Editing a minibinder against a Thermoprotei mannose-6-phosphate isomerase domain

The target is a mannose-6-phosphate isomerase type II C-terminal domain-containing protein from Thermoprotei, possibly just one domain of it: MIPRRIIDQAAKVSFSGDFIVFELYRKFIKRKRSLRINSIIIKPGKKIERNIERNYEHIYYVVEGVGKVECPELGKTMLLEPLLLMYIPVALKHTITNTGTTNLHIIDLILVG

The starting design is this 90-residue minibinder: MKKIKTEEELIEEISKIIEEGVEELKEKKKKGKKITADDKVKFLERLLKAGRKYFKQNKNNKDGGFFAVSISRDKIKEFIEEFIEEILKQ

A model of the two together, with the target as the first chain:
């Protein structure tokens, strides 16, 4: 269980009326790479557009809620449910939509570089 | 290079990566050693490599291309408790 207090203390790195992205962890490592862990919280019925940058691969972990990930480039939609792990390849544009009635909370694991 | 063509093969590989990572974390804890940034990167790289292999093998497949896998509750619980929470501690 991800502790609530860590999320409450995290700096907001992106937000709107529809979603909030919290930075939970960032560590710079050799060769200008960085390890990042973010929390993405999306309100019911709302969405976030992801992966505009070319060098970001993601592992998503669904903490709570339900939703979908749509990728127009592949003509694919993947349903999200709690305790699911998902891989998003480099430069794959996608939209994460909360299809439920409660917040959709996803942990985003990123290795930049 | 090992192929990860089917969802079943992917679940097996992801489960193995999680089990090995959790065991490595437990061994460091027993020795009183800290989890380093390199440890965290190594683990994430393994997950990314598995996902990349699956995507490469399935990018032209309607049902493939990127993956979402449901892993057993016990393995996911270990992943959460041992790895994610430890990574997030300062």
């Amino acid at each position: 269980m991800i502790p609530r207090r860590i999320i409450d203390q995290a700096a907001k790195v992106s937000f709107s009326g529809d979603f909030i992205v919290f930075e939970l962890y960032r560590k710079f490592i050799k060769r200008k790479r960085s390890l990042r862990i973010n929390s993405i919280i999306i309100k019911p019925g709302k969405k976030i557009e992801r992966n505009i940058e070319r060098n970001y691969e993601h592992i998503y972990y669904v903490v709570e809620g339900v939703g979908k990930v749509e990728c127009p480039e592949l003509g694919k939609t993947m349903l999200l449910e709690p305790l699911l792990l998902m891989y998003i390849p480099v430069a794959l544009k996608h939209t994460i939509t909360n299809t439920g009635t409660t917040n959709l909370h996803i942990i985003d694991l990123i290795l930049v570089g | 290079m090992k192929k990860i063509k089917t969802e079943e093969e992917l679940i097996e590989e992801i489960s193995k990566i999680i089990e090995e990572g959790v065991e490595e974390l437990k061994e460091k804890k027993k020795k009183g050693k800290k989890i380093t940034a390199d440890d965290k990167v190594k683990f994430l790289e393994r997950l990314l490599k598995a996902g990349r292999k699956y995507f490469k093998q399935n990018k032209n497949n309607k049902d493939g291309g990127f993956f979402a896998v449901s892993i057993s509750r016990d393995k996911i619980k270990e992943f959460i408790e041992e790895f994610i929470e430890e990574i997030l501690k300062q």

The site is a largely hydrophobic surface made mostly of target strands. The binder's second helix lies across target I29, I59, L109 and L111, with salt bridges to R33 and E57. A binder loop then passes target K76 and M78, a short strand pairs with the target backbone at L85, and the third helix covers target Y61, I37 and residues near the N-terminus.

Every structure here, and every gain, loss or tie, is a computational estimate rather than a measurement. Each round edits the best design so far, which I call the baseline.

Round 1 is I18K, and predicted affinity falls sharply against the baseline. Binder I18, in the first helix, only grazes target L85, and lysine finds no steady contact. Binder K40 also loses its hydrogen bond to target Y25. So little direct contact hardly explains so large a drop; perhaps the isoleucine helps hold the binder's own fold together. The edit is dropped.

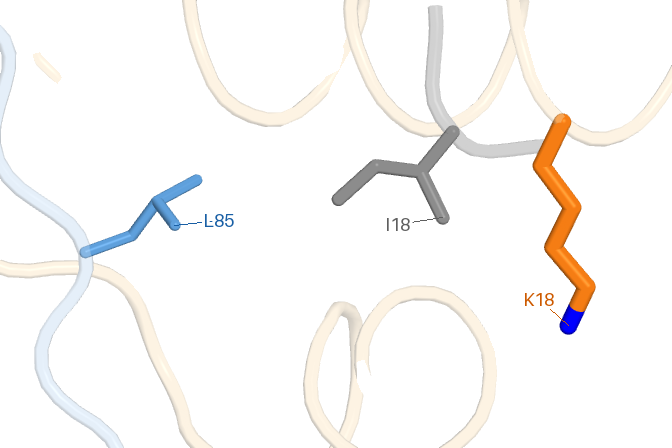
I18K near target L85, with the old side chain gray, the new one orange and target residues blue. Dashes in these pictures mark polar contacts in a single prediction; a bond that most other predictions lack is treated as absent in the text.

Round 2 combines K62P and I71F, which make a predicted binder about equal to the baseline. Loop position 62 hydrogen-bonds to target K76 through its backbone, and proline keeps that bond. In the binder's strand, F71 packs against target L85 as isoleucine did and adds a backbone hydrogen bond with L83. Meanwhile binder K40 loses its bond to target Y25, and L44 its contact with I110. Gains and losses may cancel, and the baseline stays.

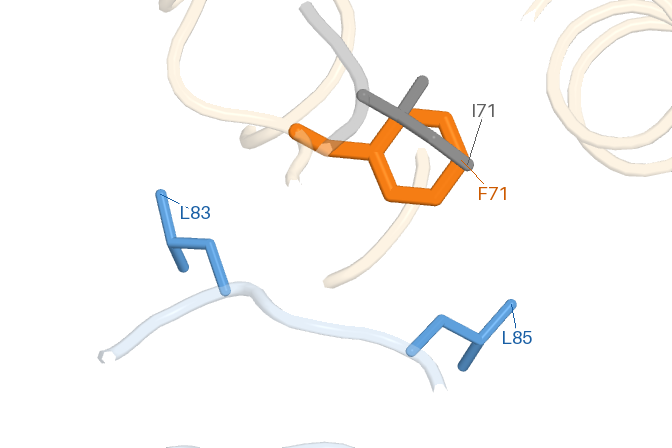
I71F with target L83 and L85.

Round 3, K62R, is classed as affinity-neutral in the prediction. Arginine makes the same backbone hydrogen bond to target K76 as lysine and proline. Since the side chain isn't what makes this contact, its identity probably matters little. K62 is retained.

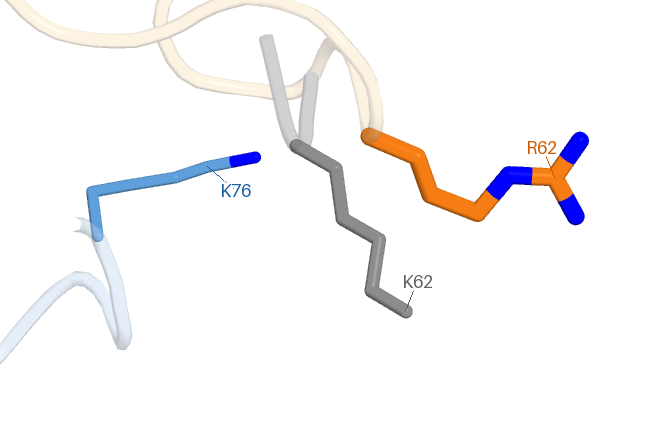
K62R beside target K76.

Round 4 pairs S70K with I84L, and the variant's affinity is estimated to be higher than the baseline's. Serine in the binder's strand scarcely reaches target E81 and L83. Lysine forms a salt bridge with that glutamate and packs on target L83 and L84, a natural fit for a greasy stem with a charged tip. In the third helix, position 84 trades target I2 for I37, while binder F79 and F83 pick up target L109 and I37. The salt bridge is an appealing explanation, but either edit could be responsible. Both go into the new baseline.

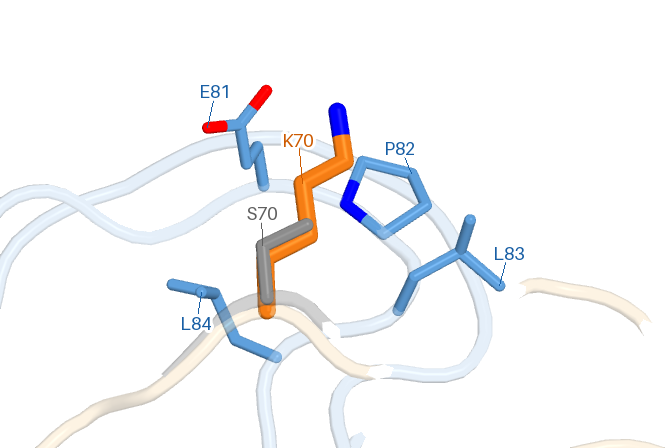
S70K with target E81, P82, L83 and L84.

Round 5 tries I71V, which is expected to bind more weakly than the baseline. By now binder I71 has a backbone hydrogen bond with target L83, whereas valine holds no steady contact. Binder F79 also leaves target L109. Given that phenylalanine was tolerated alongside K62P, I suspect this end of the strand needs enough hydrophobic bulk to stay seated. Isoleucine stays.

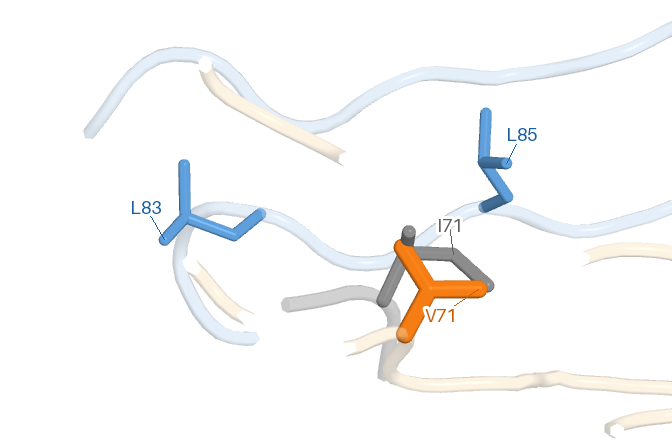
I71V with target L83 and L85.

With V41S in round 6, predicted affinity rises above the baseline. Valine in the second helix packs against target I29, L35 and L111, and serine only brushes them. Elsewhere, binder L44 gains target I110, F55 gains Y87 and F66 gains M86, although F66 loses K76. Giving up hydrophobic contact would normally cost something, so the smaller side chain may be letting the rest of the binder settle better. V41S joins the baseline.

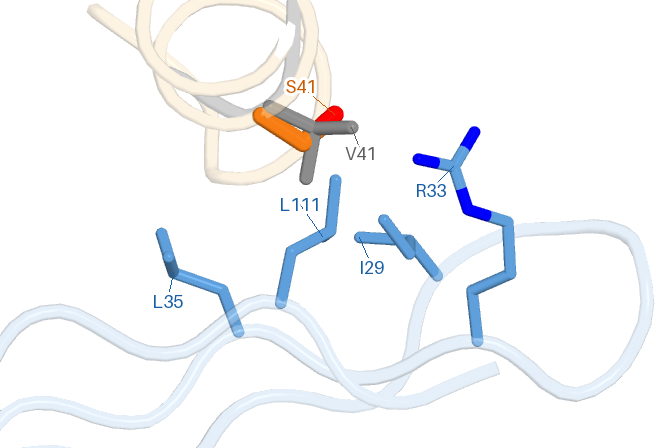
V41S with target I29, R33, L35 and L111.

Round 7 brings F66A and E81D, together making a far poorer predicted binder than the baseline. F66 extends from the binder's loop into a hydrophobic patch of target V69, L74, M78, M86 and L92. Alanine keeps only M78, plus a backbone hydrogen bond to K76, and binder L44 slips off target I59 and I110. Binder position 81, in the third helix, has no steady contact as either acid. The missing ring is the likelier cause, though this pair can't establish that. Neither edit is kept.

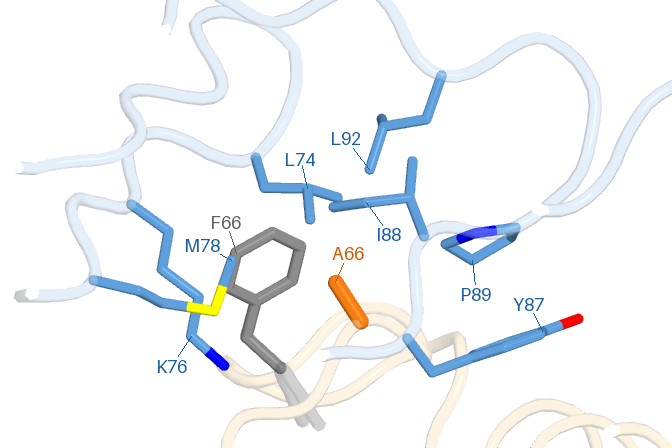
F66A with target residues including L74, K76, M78 and L92.

Round 8, G51F with F66A, is classed as affinity-reducing by the prediction. Glycine in the second helix hardly meets target Y87, while phenylalanine packs on both Y87 and I59. A66, however, loses the whole hydrophobic patch and merely skims target Y87. Binder G64 also loses its backbone bond to target K76. The new ring apparently can't fully replace the old one, and the baseline stands.

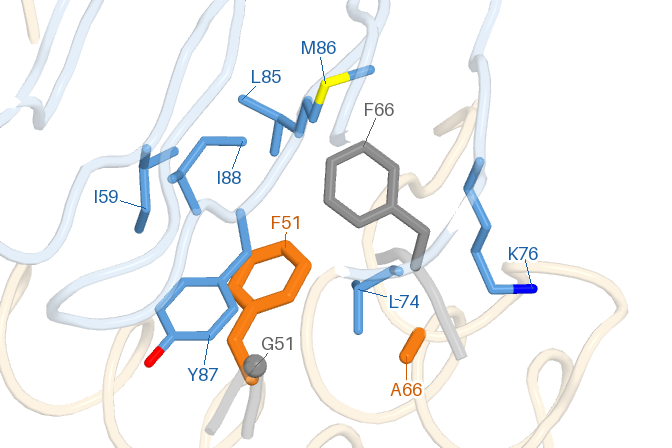
G51F and F66A with target residues including I59, L74, M86 and Y87.

Round 9 tests S72K with E81D, and estimated affinity is lower than the baseline's. Neither position, 72 in the loop after the strand or 81 in the third helix, steadily touches the target before or after. Binder K70 loses its packing on target L83, but the contacts otherwise leave the result unexplained. Both edits are discarded.

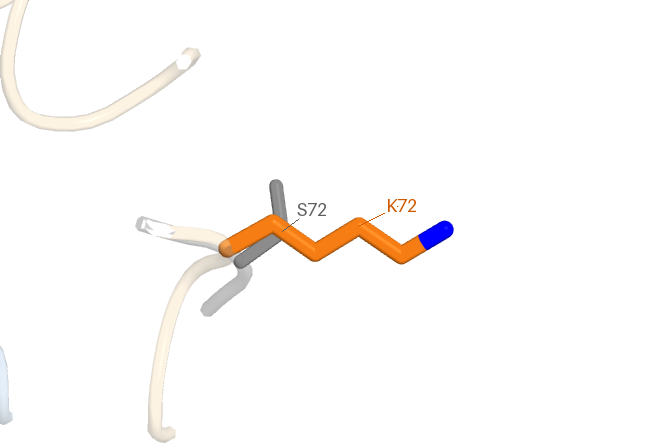
S72K, with no target residue close enough to be drawn.

Round 10 is F55L plus K59G, expected to bind on par with the baseline. Leucine in the second helix keeps phenylalanine's contacts with target Y87 and P89 but gives up L74. Glycine in the following loop removes lysine's faint contact with target L74 and K76, while binder F66 gains packing and a backbone bond at K76. In this pairing, at least, an aliphatic side chain seems sufficient at 55. The baseline is unchanged.

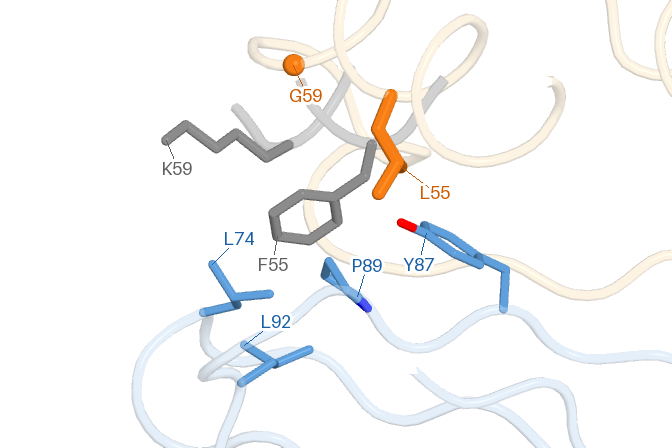
F55L and K59G with target L74, Y87, P89 and L92.

Round 11 is F66A alone, and predicted affinity drops far below the baseline. As in round 7, alanine keeps just target M78 and a backbone bond to K76. Binder N61 and G64 lose their own bonds to K76, and F67 comes off target L85, suggesting that the ring anchors the whole loop. This edit is enough to account for a loss like round 7's. The milder loss in round 8 also hints that G51F compensates in part, though it is untested with F66 present. F66 stays.

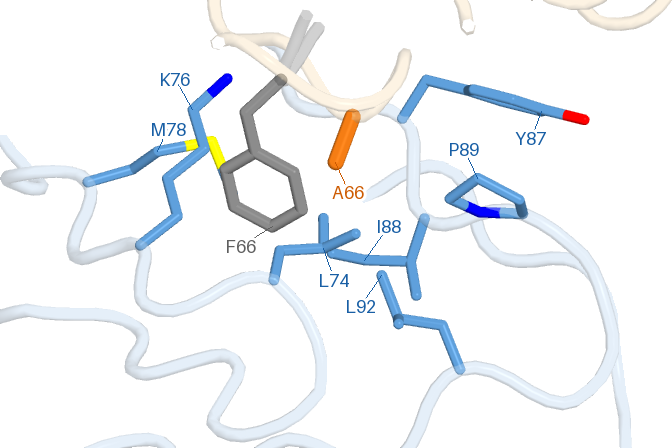
F66A with target L74, K76, M78, Y87, I88, P89 and L92.

In round 12, I87V gives a predicted binder equivalent to the baseline. Isoleucine, late in the third helix, touches target I6, L24, Y25 and I37. The shorter valine keeps L24 and Y25, which seems to be enough at this edge of the interface. With no gain, the edit isn't adopted.

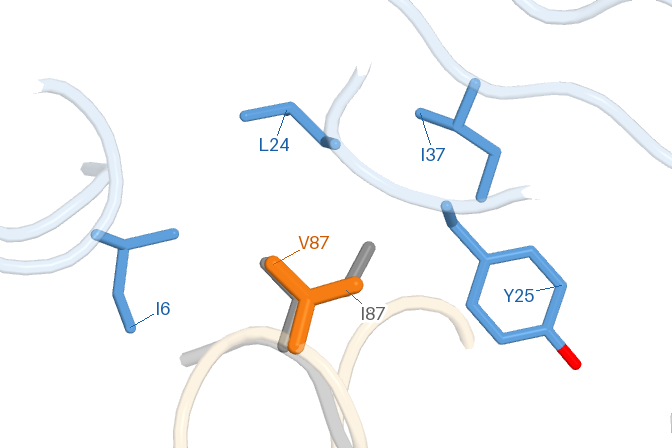
I87V with target I6, L24, Y25 and I37.

Round 13, E45N with F67H, is predicted to be strongly affinity-reducing. In the second helix, uncharged asparagine still packs on target L111 but forfeits the salt bridge with R33. In the loop, histidine keeps the backbone hydrogen bond with target Y87 but loses phenylalanine's packing on L85, M86 and Y87, perhaps because a polar ring suits that surface less well. Binder N61 and G64 again let go of target K76. Either edit could be costly, and neither is carried forward.

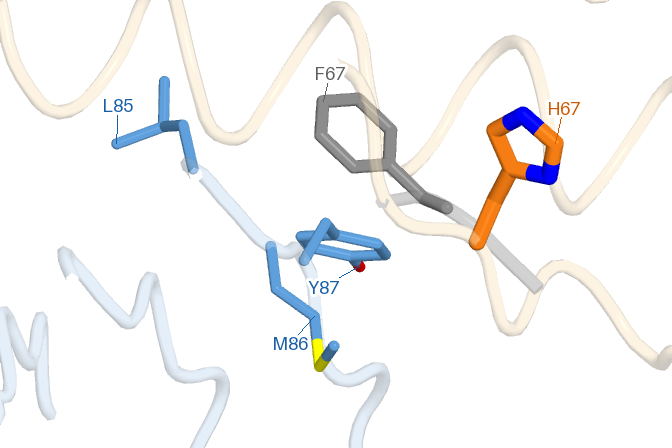
F67H with target L85, M86 and Y87.

For round 14, the I80F variant's affinity is estimated to be lower than the baseline's. Isoleucine in the third helix packs on target M1 and Y61, and phenylalanine retains only Y61. Nearby, binder F79 loses target L109 and F83 loses I37. That looks like a bulky ring nudging the helix out of place, so I80 remains.

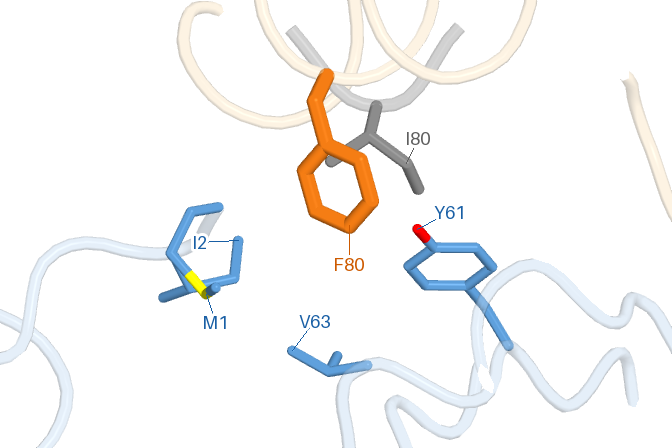
I80F with target M1, I2, Y61 and V63.

Round 15 introduces L84P, which is expected to bind less tightly than the baseline. Binder L84 packs on target I37, whereas proline touches I6 instead. Proline lacks the backbone NH that a helix normally uses, so it may distort the third helix. Contacts shift far away too, with binder L47 leaving target I59 and F66 leaving target V69. Leucine is retained.

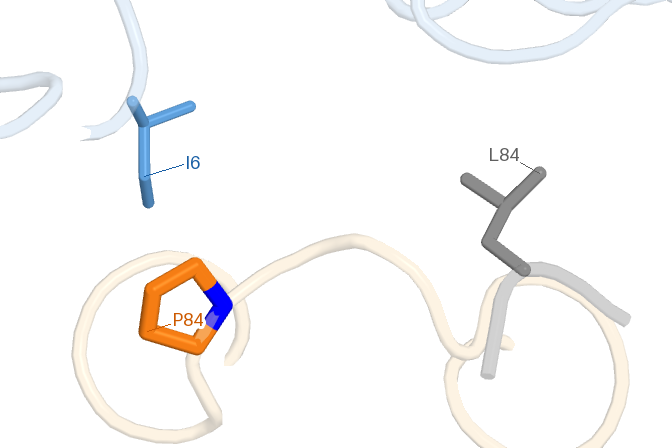
L84P near target I6, with the old binder laid onto the new pose.

With E27K and V69T in round 16, predicted affinity decreases steeply from the baseline. Position 27, in the binder's first helix, has no steady target contact with either charge. In the strand, T69 keeps valine's backbone hydrogen bond with target L85 and even adds packing there. Yet binder N61 and G64 lose target K76, and F67 loses L85. The new hydroxyl or the charge reversal might unsettle the binder, but the contacts don't say which. Both edits are dropped.

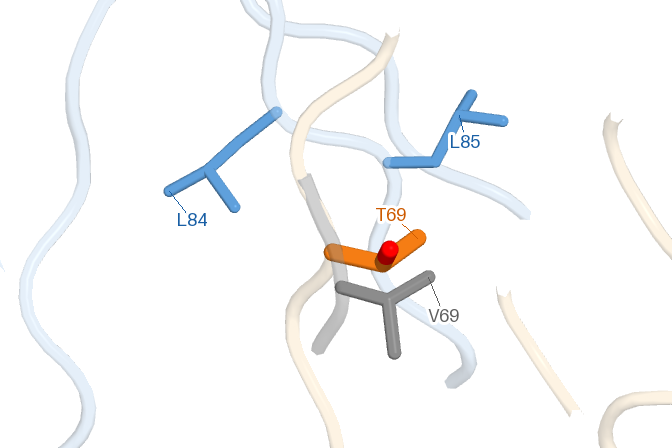
V69T with target L84 and L85.

The best design overall is the round 6 baseline, carrying V41S, S70K and I84L. It is predicted to bind far better than the start, and its modelled interface is a confident one: MKKIKTEEELIEEISKIIEEGVEELKEKKKKGKKITADDKSKFLERLLKAGRKYFKQNKNNKDGGFFAVKISRDKIKEFIEEFLEEILKQ

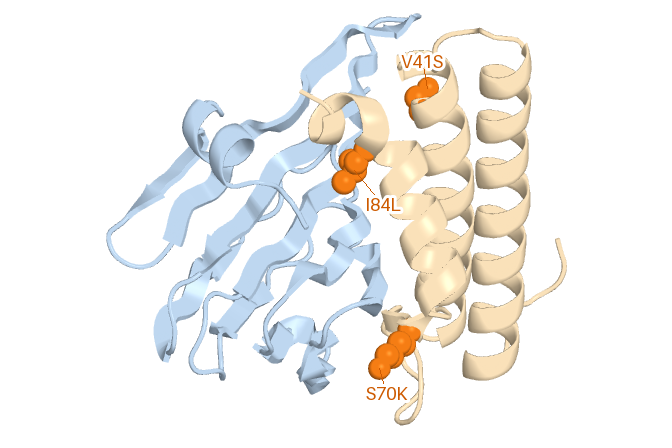
The final complex, with the target pale blue, the binder pale orange and side chains that differ from the start as orange spheres.

For this target, the predictions favor a large hydrophobic side chain at binder 66, where phenylalanine fills the patch around target L74, M78 and M86. Next to it they favor keeping F67, V69 and a bulky hydrophobe at 71, along a stretch that pairs with the target's backbone. The evidence for F67, V69 and the E45 salt bridge to target R33 comes only from paired edits, as does the support for K70 reaching target E81 and leucine at 84.

In the second helix, the predictions favor serine over valine at 41, while L44, L47, L48 and the R52 salt bridge contribute contacts that were never edited directly. In the third helix they favor isoleucine over phenylalanine at 80. Positions 62 and 87, and probably 55, allow some variation. The things to avoid, on these predictions, are alanine at 66, valine at 71, proline at 84 and lysine at 18, along with any edit that pulls the binder's loop away from target K76.